Client: My target is a GntR family transcriptional regulator from Alphaproteobacteria: MAATQEGSLPGRRAQTEAGREGKGPVPPAGARGGEGGGSLNLSGLAYRAVSEMIRDRRLKGGETIVEQRLAETLGVSRTPLREALQRLEGEGLVVKAPNRSFVVRHVELAEYLQSLKVREILEPEAAALAAGRIPVPRLRALRAEAVELNAAPAHTDAHWTSDDAVHRVLAEHCGNKVMARLIESLRITTRLFEIAWLSDRVGPDSSEHIAILDALIDGDARAARRAVQAHIRSLSRFTLTMVG

The starting design is a 68-residue minibinder: SDVKELLRFVMDLAEPTKNSNNPEELREALKYFRKQAKRYKDSTEEDAQKALKIIKKAIKNIEKKLSQ

The two are predicted to dock like this:
Amino acid sequence: MAATQEGSLPGRRAQTEAGREGKGPVPPAGARGGEGGGSLNLSGLAYRAVSEMIRDRRLKGGETIVEQRLAETLGVSRTPLREALQRLEGEGLVVKAPNRSFVVRHVELAEYLQSLKVREILEPEAAALAAGRIPVPRLRALRAEAVELNAAPAHTDAHWTSDDAVHRVLAEHCGNKVMARLIESLRITTRLFEIAWLSDRVGPDSSEHIAILDALIDGDARAARRAVQAHIRSLSRFTLTMVG
Amino acid sequence: SDVKELLRFVMDLAEPTKNSNNPEELREALKYFRKQAKRYKDSTEEDAQKALKIIKKAIKNIEKKLSQ
């Protein structure tokens, strides 16, 4: 079984990539059953709630987050909400404005395309390094999901989740933690643009993910590199066609 | 709306408390749910009524677990 990566990069990975190591105290074991320190994990729930608001564009790029109002809305104190916002800032989903307020990060087309260019350099190499190191049952499960989503008539939350899982498995198994952190940071940047501009599109992602997963199942590093490179180039072309 | 966000948050909180047997987690959740029940007890908004229904069910479940 692939390690349940509670302390690792993806999933709860929001805590990890943006130079987060050594920031603040180790989270209390509240998420992990820490009875004495934050046992209910309100900051984790607030983090998930705000992440979903951003994903669903209920908080839009460039929008100032009014902390007191949001805390009142969720029924939590400002402390767990601020902890959640600081975590989102460390991940690059929100930024601090000069007046110290949190603002949902806005990503322009130029930054998106520049980020895809760097992903084109890094992710094919991560895929090549990961080939042969990923548990085959995990890859087959991801592939089955990609096949189902490829047939879907519309883009849904399941498509975002599947996309994250495919790219996460490459980064997690490439054997280079610095590369994994850089890729995750770039993926957050490109996701923010995609949410704002491409969220309702069933693009080529699922079929291209199948090609990547097949190369990884075969343990073929060269094929995995080529499939990921083709995929990222396809994202650039798709976006330029849509925005023109 | 603000009330729709509360409803989503209440739904997200109710699930882990339903599966918990940790008394400290249950007491903290009970405090939260009781506070929100009091806050919205007289609301006529549809989403607030939906949240209240979930909150009241969560309170009953937690009280039953803590009484054991």

How does it sit?

Consultant: Every structure and binding change here is computed from modelled interfaces, not measured. On the binder's first helix, Phe9 lies in a hydrophobic patch, Leu13 meets target Leu40 and Leu45, and Glu5 pairs with target Arg58. From the second helix, Glu28, Tyr32 and Arg39 hydrogen-bond to the target's backbone.

Client: Would methionine in place of the binder's Ala29 mature affinity?

Consultant: No, it erodes predicted affinity. Ala29, on the second helix, only grazes target Leu40. Methionine reaches both Leu40 and Leu45, but the binder's Leu13 and Glu28 lose their packing against Leu40, so it may crowd its neighbours out.

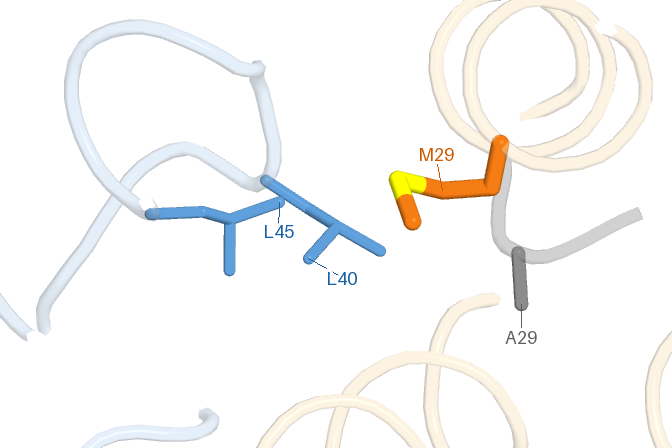
Methionine (orange) in place of Ala29 (gray), with target Leu40 and Leu45 (blue). Here and below, any dashes link polar atoms that lie close in one sampled model; only those that persist from model to model count as bonds in the text.

Client: Does lysine in place of Glu25 weaken the interaction?

Consultant: Yes, the predicted interaction weakens sharply. Glu25, on the second helix, rests against target Ser39. With lysine the binder cannot be placed reliably, leaving the cause unclear.

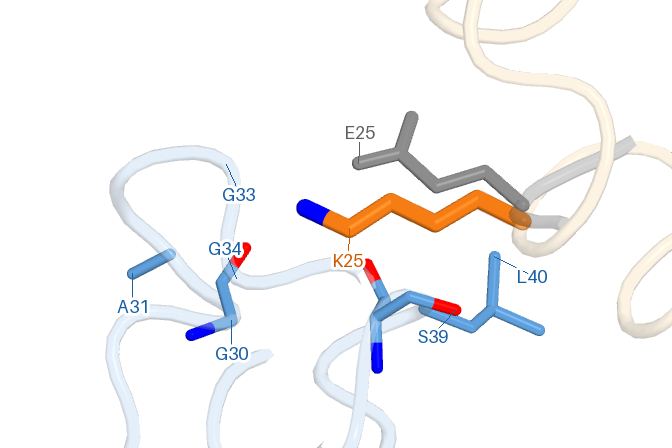
Lysine in place of Glu25, overlaid on the earlier pose near target Ser39 and Leu40.

Client: Is alanine in place of Asp2 a gain-of-affinity substitution?

Consultant: No, it reduces modelled affinity. Asp2, early in the first helix, touches and hydrogen-bonds to target Thr73. Alanine cannot make that bond and hardly reaches the threonine, which probably explains the loss.

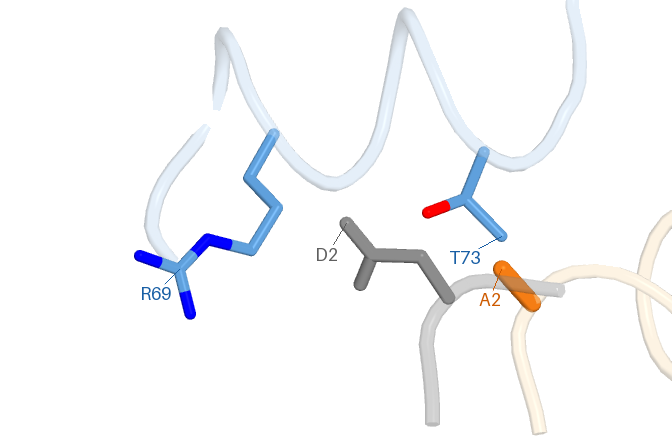
Alanine in place of Asp2, with target Arg69 and Thr73.

Client: Is binding worse or better with tryptophan in place of Phe9?

Consultant: Far worse, as predicted. Phe9 nestles among target Leu42, Leu45, Ala49, Leu74 and Val76. The variant has no dependable pose, perhaps because the larger indole cannot fit there.

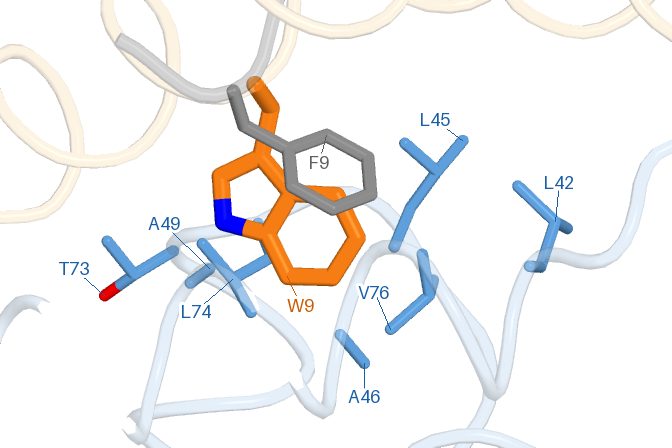
Tryptophan in place of Phe9, overlaid on the earlier pose among target Leu42, Leu45, Ala49, Leu74 and Val76.

Client: Would proline in place of Glu28 count as affinity-maturing?

Consultant: No, computed affinity falls. Glu28 lies against target Leu40 and hydrogen-bonds to its backbone. Proline keeps no lasting target contact and may also strain the second helix.

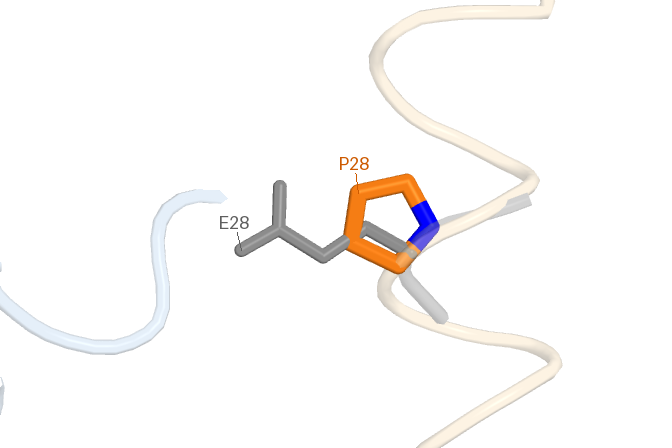
Proline in place of Glu28, with the old binder overlaid on the new pose.

Client: Does phenylalanine in place of Tyr32 weaken binding?

Consultant: Yes, greatly, in the model. Tyr32 leans on target Gly75 and hydrogen-bonds to the backbone of Leu74. Removing just its hydroxyl leaves the binder's placement uncertain, suggesting that this bond helps position the second helix.

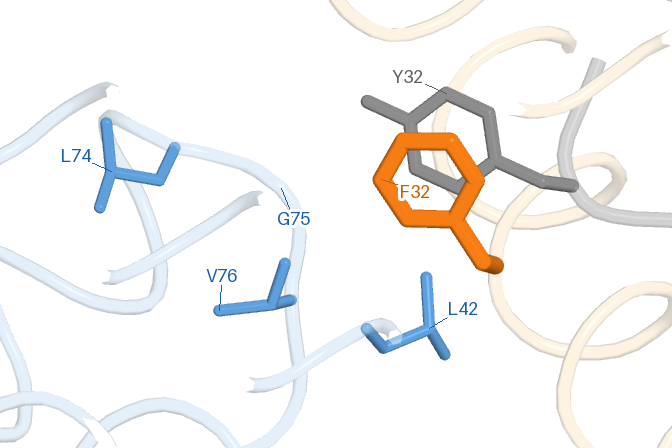
Phenylalanine in place of Tyr32, with target Leu74, Gly75 and Val76.

Client: Does tyrosine in place of Glu28 bring a gain in affinity?

Consultant: No, predicted affinity drops steeply. The ring meets target Leu42, but the hydrogen bond and packing with Leu40 disappear and the binder shifts. The new contact seems a poor exchange.

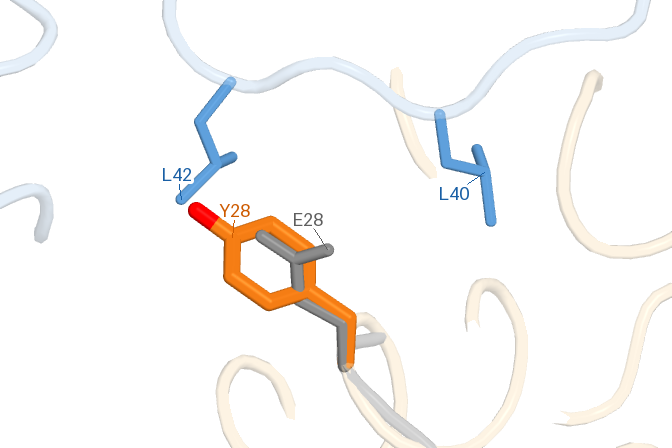
Tyrosine in place of Glu28 near target Leu40 and Leu42, with the old binder overlaid on the new pose.

Client: Is binding worse or better with aspartate in place of Glu5?

Consultant: The prediction is much worse. Glu5 lies against target Met53 and Thr73 while forming its salt bridge with Arg58. Aspartate keeps the charge yet yields no trustworthy pose, so glutamate's extra reach probably matters.

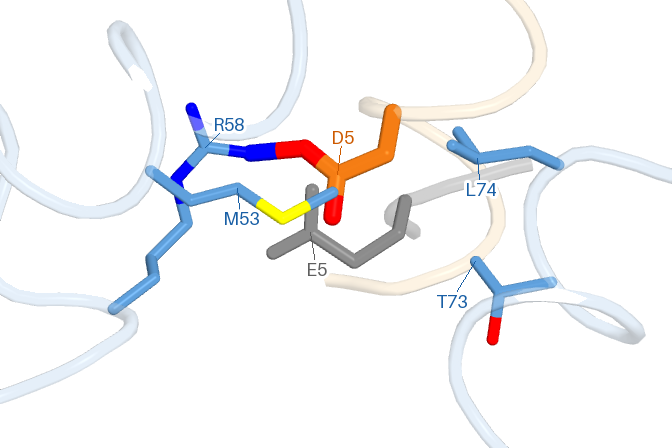
Aspartate in place of Glu5, with target Met53, Arg58 and Thr73.

Client: Would tyrosine in place of Phe9 mature affinity?

Consultant: No, it severely erodes expected affinity, and no clear binding arrangement emerges. The hydrophobic patch around Phe9 probably has neither room nor a good partner for an added hydroxyl.

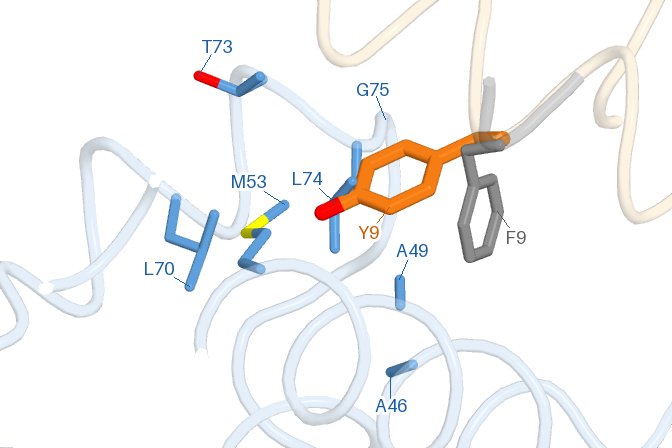
Tyrosine in place of Phe9, overlaid on the earlier pose near target Ala49, Met53 and Leu74.

Client: Does lysine in place of Asn22 weaken the interaction?

Consultant: Yes, the modelled interaction weakens. Asn22, in a binder loop, has no stable target contact here. Lysine just brushes target Gly38, while the binder moves and its Glu28 loses packing against target Leu40, which may be the cost.

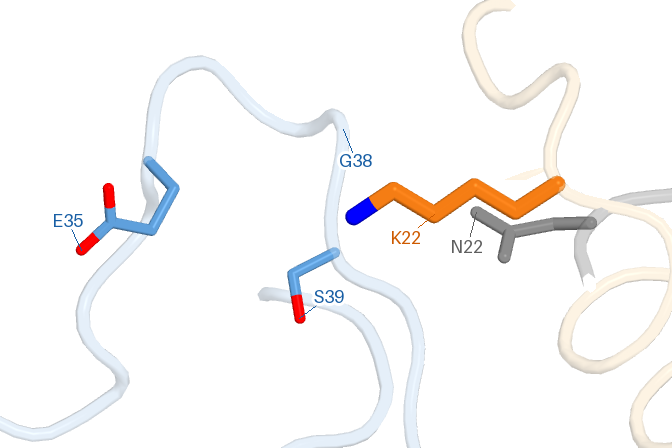
Lysine in place of Asn22, with target Glu35, Gly38 and Ser39.

Client: Is isoleucine in place of Glu28 a gain-of-affinity substitution?

Consultant: No, it reduces predicted affinity. Isoleucine contacts target Leu42 instead of Leu40, and the binder's Leu13 also loses Leu40. Like proline and tyrosine, it gives up the backbone hydrogen bond, a plausible common cause.

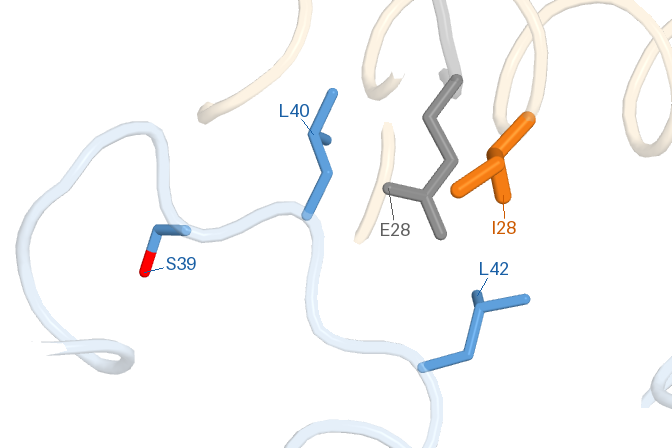
Isoleucine in place of Glu28, with target Ser39, Leu40 and Leu42.

Client: Is binding worse or better with phenylalanine in place of Leu6?

Consultant: Better, by prediction. Both side chains, on the first helix, only skim target Thr73 and Leu74, so the contacts do not explain the gain. The starting sequence with Phe6 becomes the working design.

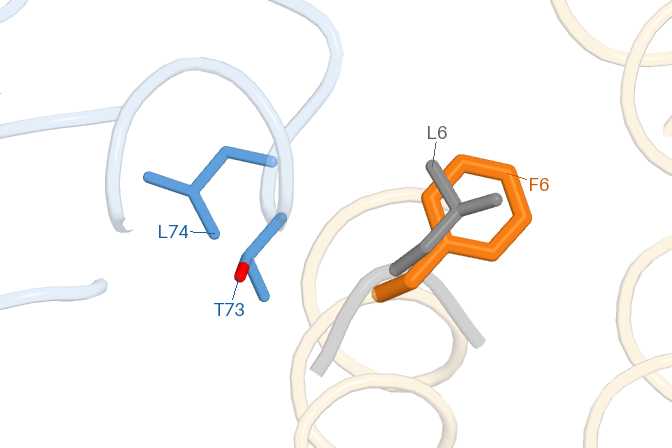
Phenylalanine in place of Leu6, with target Thr73 and Leu74.

Client: On that working design, does lysine in place of Glu25 weaken binding?

Consultant: Yes, the computed loss is large. Lysine keeps glutamate's packing against target Ser39 and Leu40 and adds a backbone-to-backbone hydrogen bond with Gly38, but the binder shifts. The contacts alone do not account for the loss, and Glu25 stays.

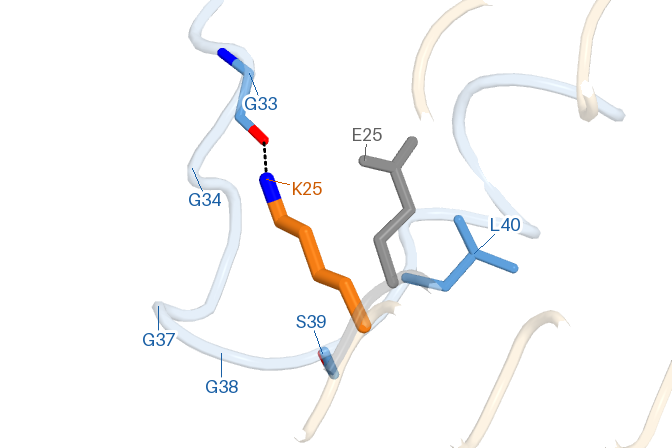
Lysine in place of Glu25, with target Gly38, Ser39 and Leu40.

Client: Would methionine in place of Asp12 be affinity-maturing?

Consultant: Yes, it is predicted to mature affinity. Asp12, on the first helix, puts a negative charge near target Glu52. Methionine instead settles against target Leu45, Arg48 and Ala49. Relieved repulsion and added packing may both contribute. Met12 joins Phe6 in the working design.

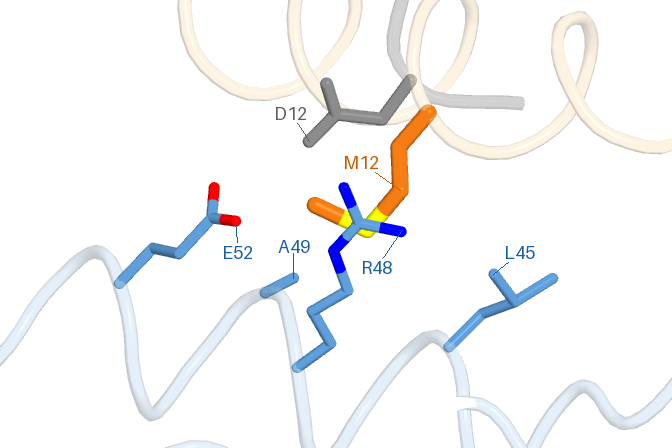
Methionine in place of Asp12, with target Leu45, Arg48, Ala49 and Glu52.

Client: Does aspartate in place of Ser20 weaken the interaction?

Consultant: No, the modelled interaction is essentially unaffected. Neither residue at this loop position holds a target contact, and Ser20 stays.

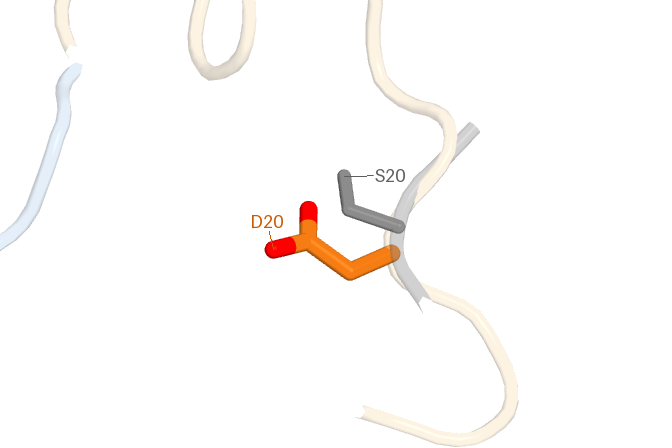
Aspartate in place of Ser20, with the old binder overlaid on the new pose.

Client: With Met12 present, does lysine in place of Glu25 raise affinity?

Consultant: No, predicted affinity is about unchanged. Glu25 now touches target Gly38, Ser39 and Leu40, whereas lysine keeps only Leu40. Perhaps Met12 steadies the interface enough to tolerate a previously costly substitution. Lysine is not carried forward.

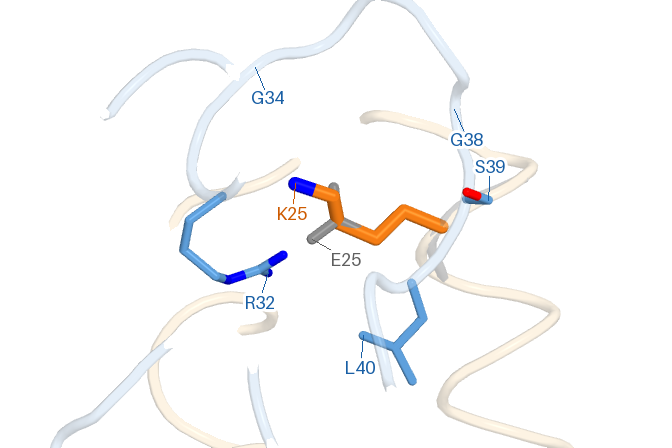
Lysine in place of Glu25 near target Gly38, Ser39 and Leu40, with the old binder overlaid on the new pose.

Client: Is binding worse or better with arginine in place of Lys31?

Consultant: Neither; computed binding is much the same. The second helix keeps its charge, and neither side chain consistently engages the target. Lys31 stays.

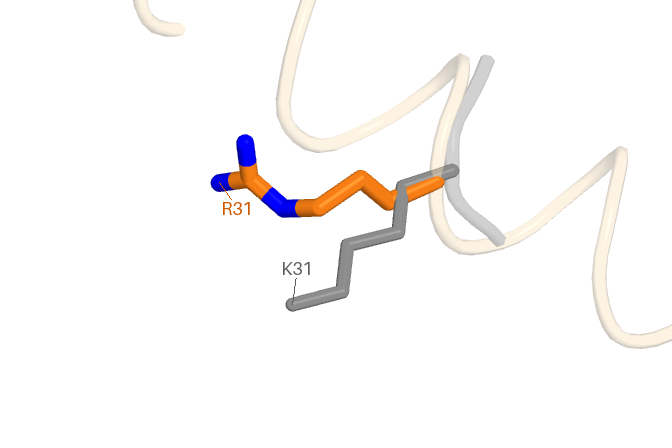
Arginine in place of the binder's Lys31.

Client: Would alanine in place of Glu24 mature affinity?

Consultant: No, expected affinity stays flat. This second-helix position has no persistent target contact with either residue, and Glu24 is retained.

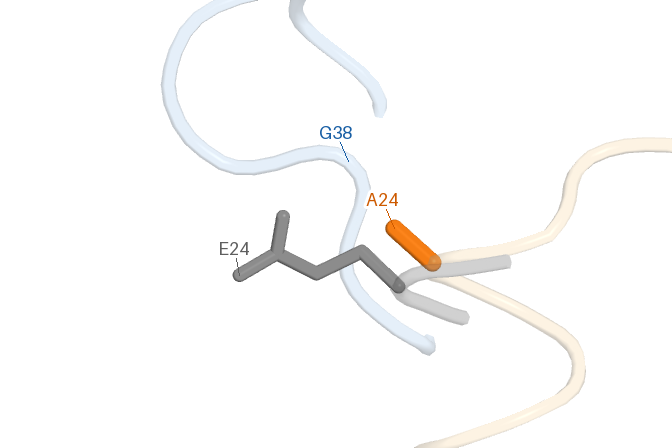
Alanine in place of Glu24, with target Gly38.

Client: Which design comes out best overall?

Consultant: The one carrying Phe6 and Met12, which has a confidently modelled interface and is predicted to bind far better than the start: SDVKEFLRFVMMLAEPTKNSNNPEELREALKYFRKQAKRYKDSTEEDAQKALKIIKKAIKNIEKKLSQ

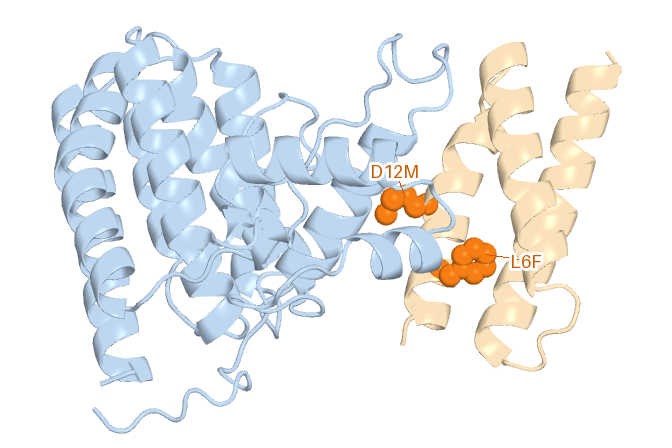
The final complex, with the target pale blue, the binder pale orange, and its Phe6 and Met12 as orange spheres.

Client: So what does this target want from a binder?

Consultant: The predictions favor a hydrophobic centre: the binder's Phe9 against target Leu45, Ala49, Leu74 and Val76, Leu13 against target Leu40 and Leu45, and methionine at binder position 12, where aspartate faces a like charge. They also prefer phenylalanine at position 6, for unclear reasons.

Around that centre they favor polar side chains of suitable reach: Asp2 at target Thr73, Glu5 at target Arg58, and Glu28 and Tyr32 bonding to the backbone of target Leu40 and Leu74, respectively. The binder's Asn22 and Arg39 also bond to the target's backbone in the final design, though Arg39 is untested.

They disfavor a larger or more polar ring at binder position 9, a shorter acid at 5, methionine at 29, lysine at 22, and loss of the hydrogen-bonding groups at 2, 28 and 32. Lysine at 25 is at best tolerated, and the substitutions at 20, 24 and 31 offer no predicted gain.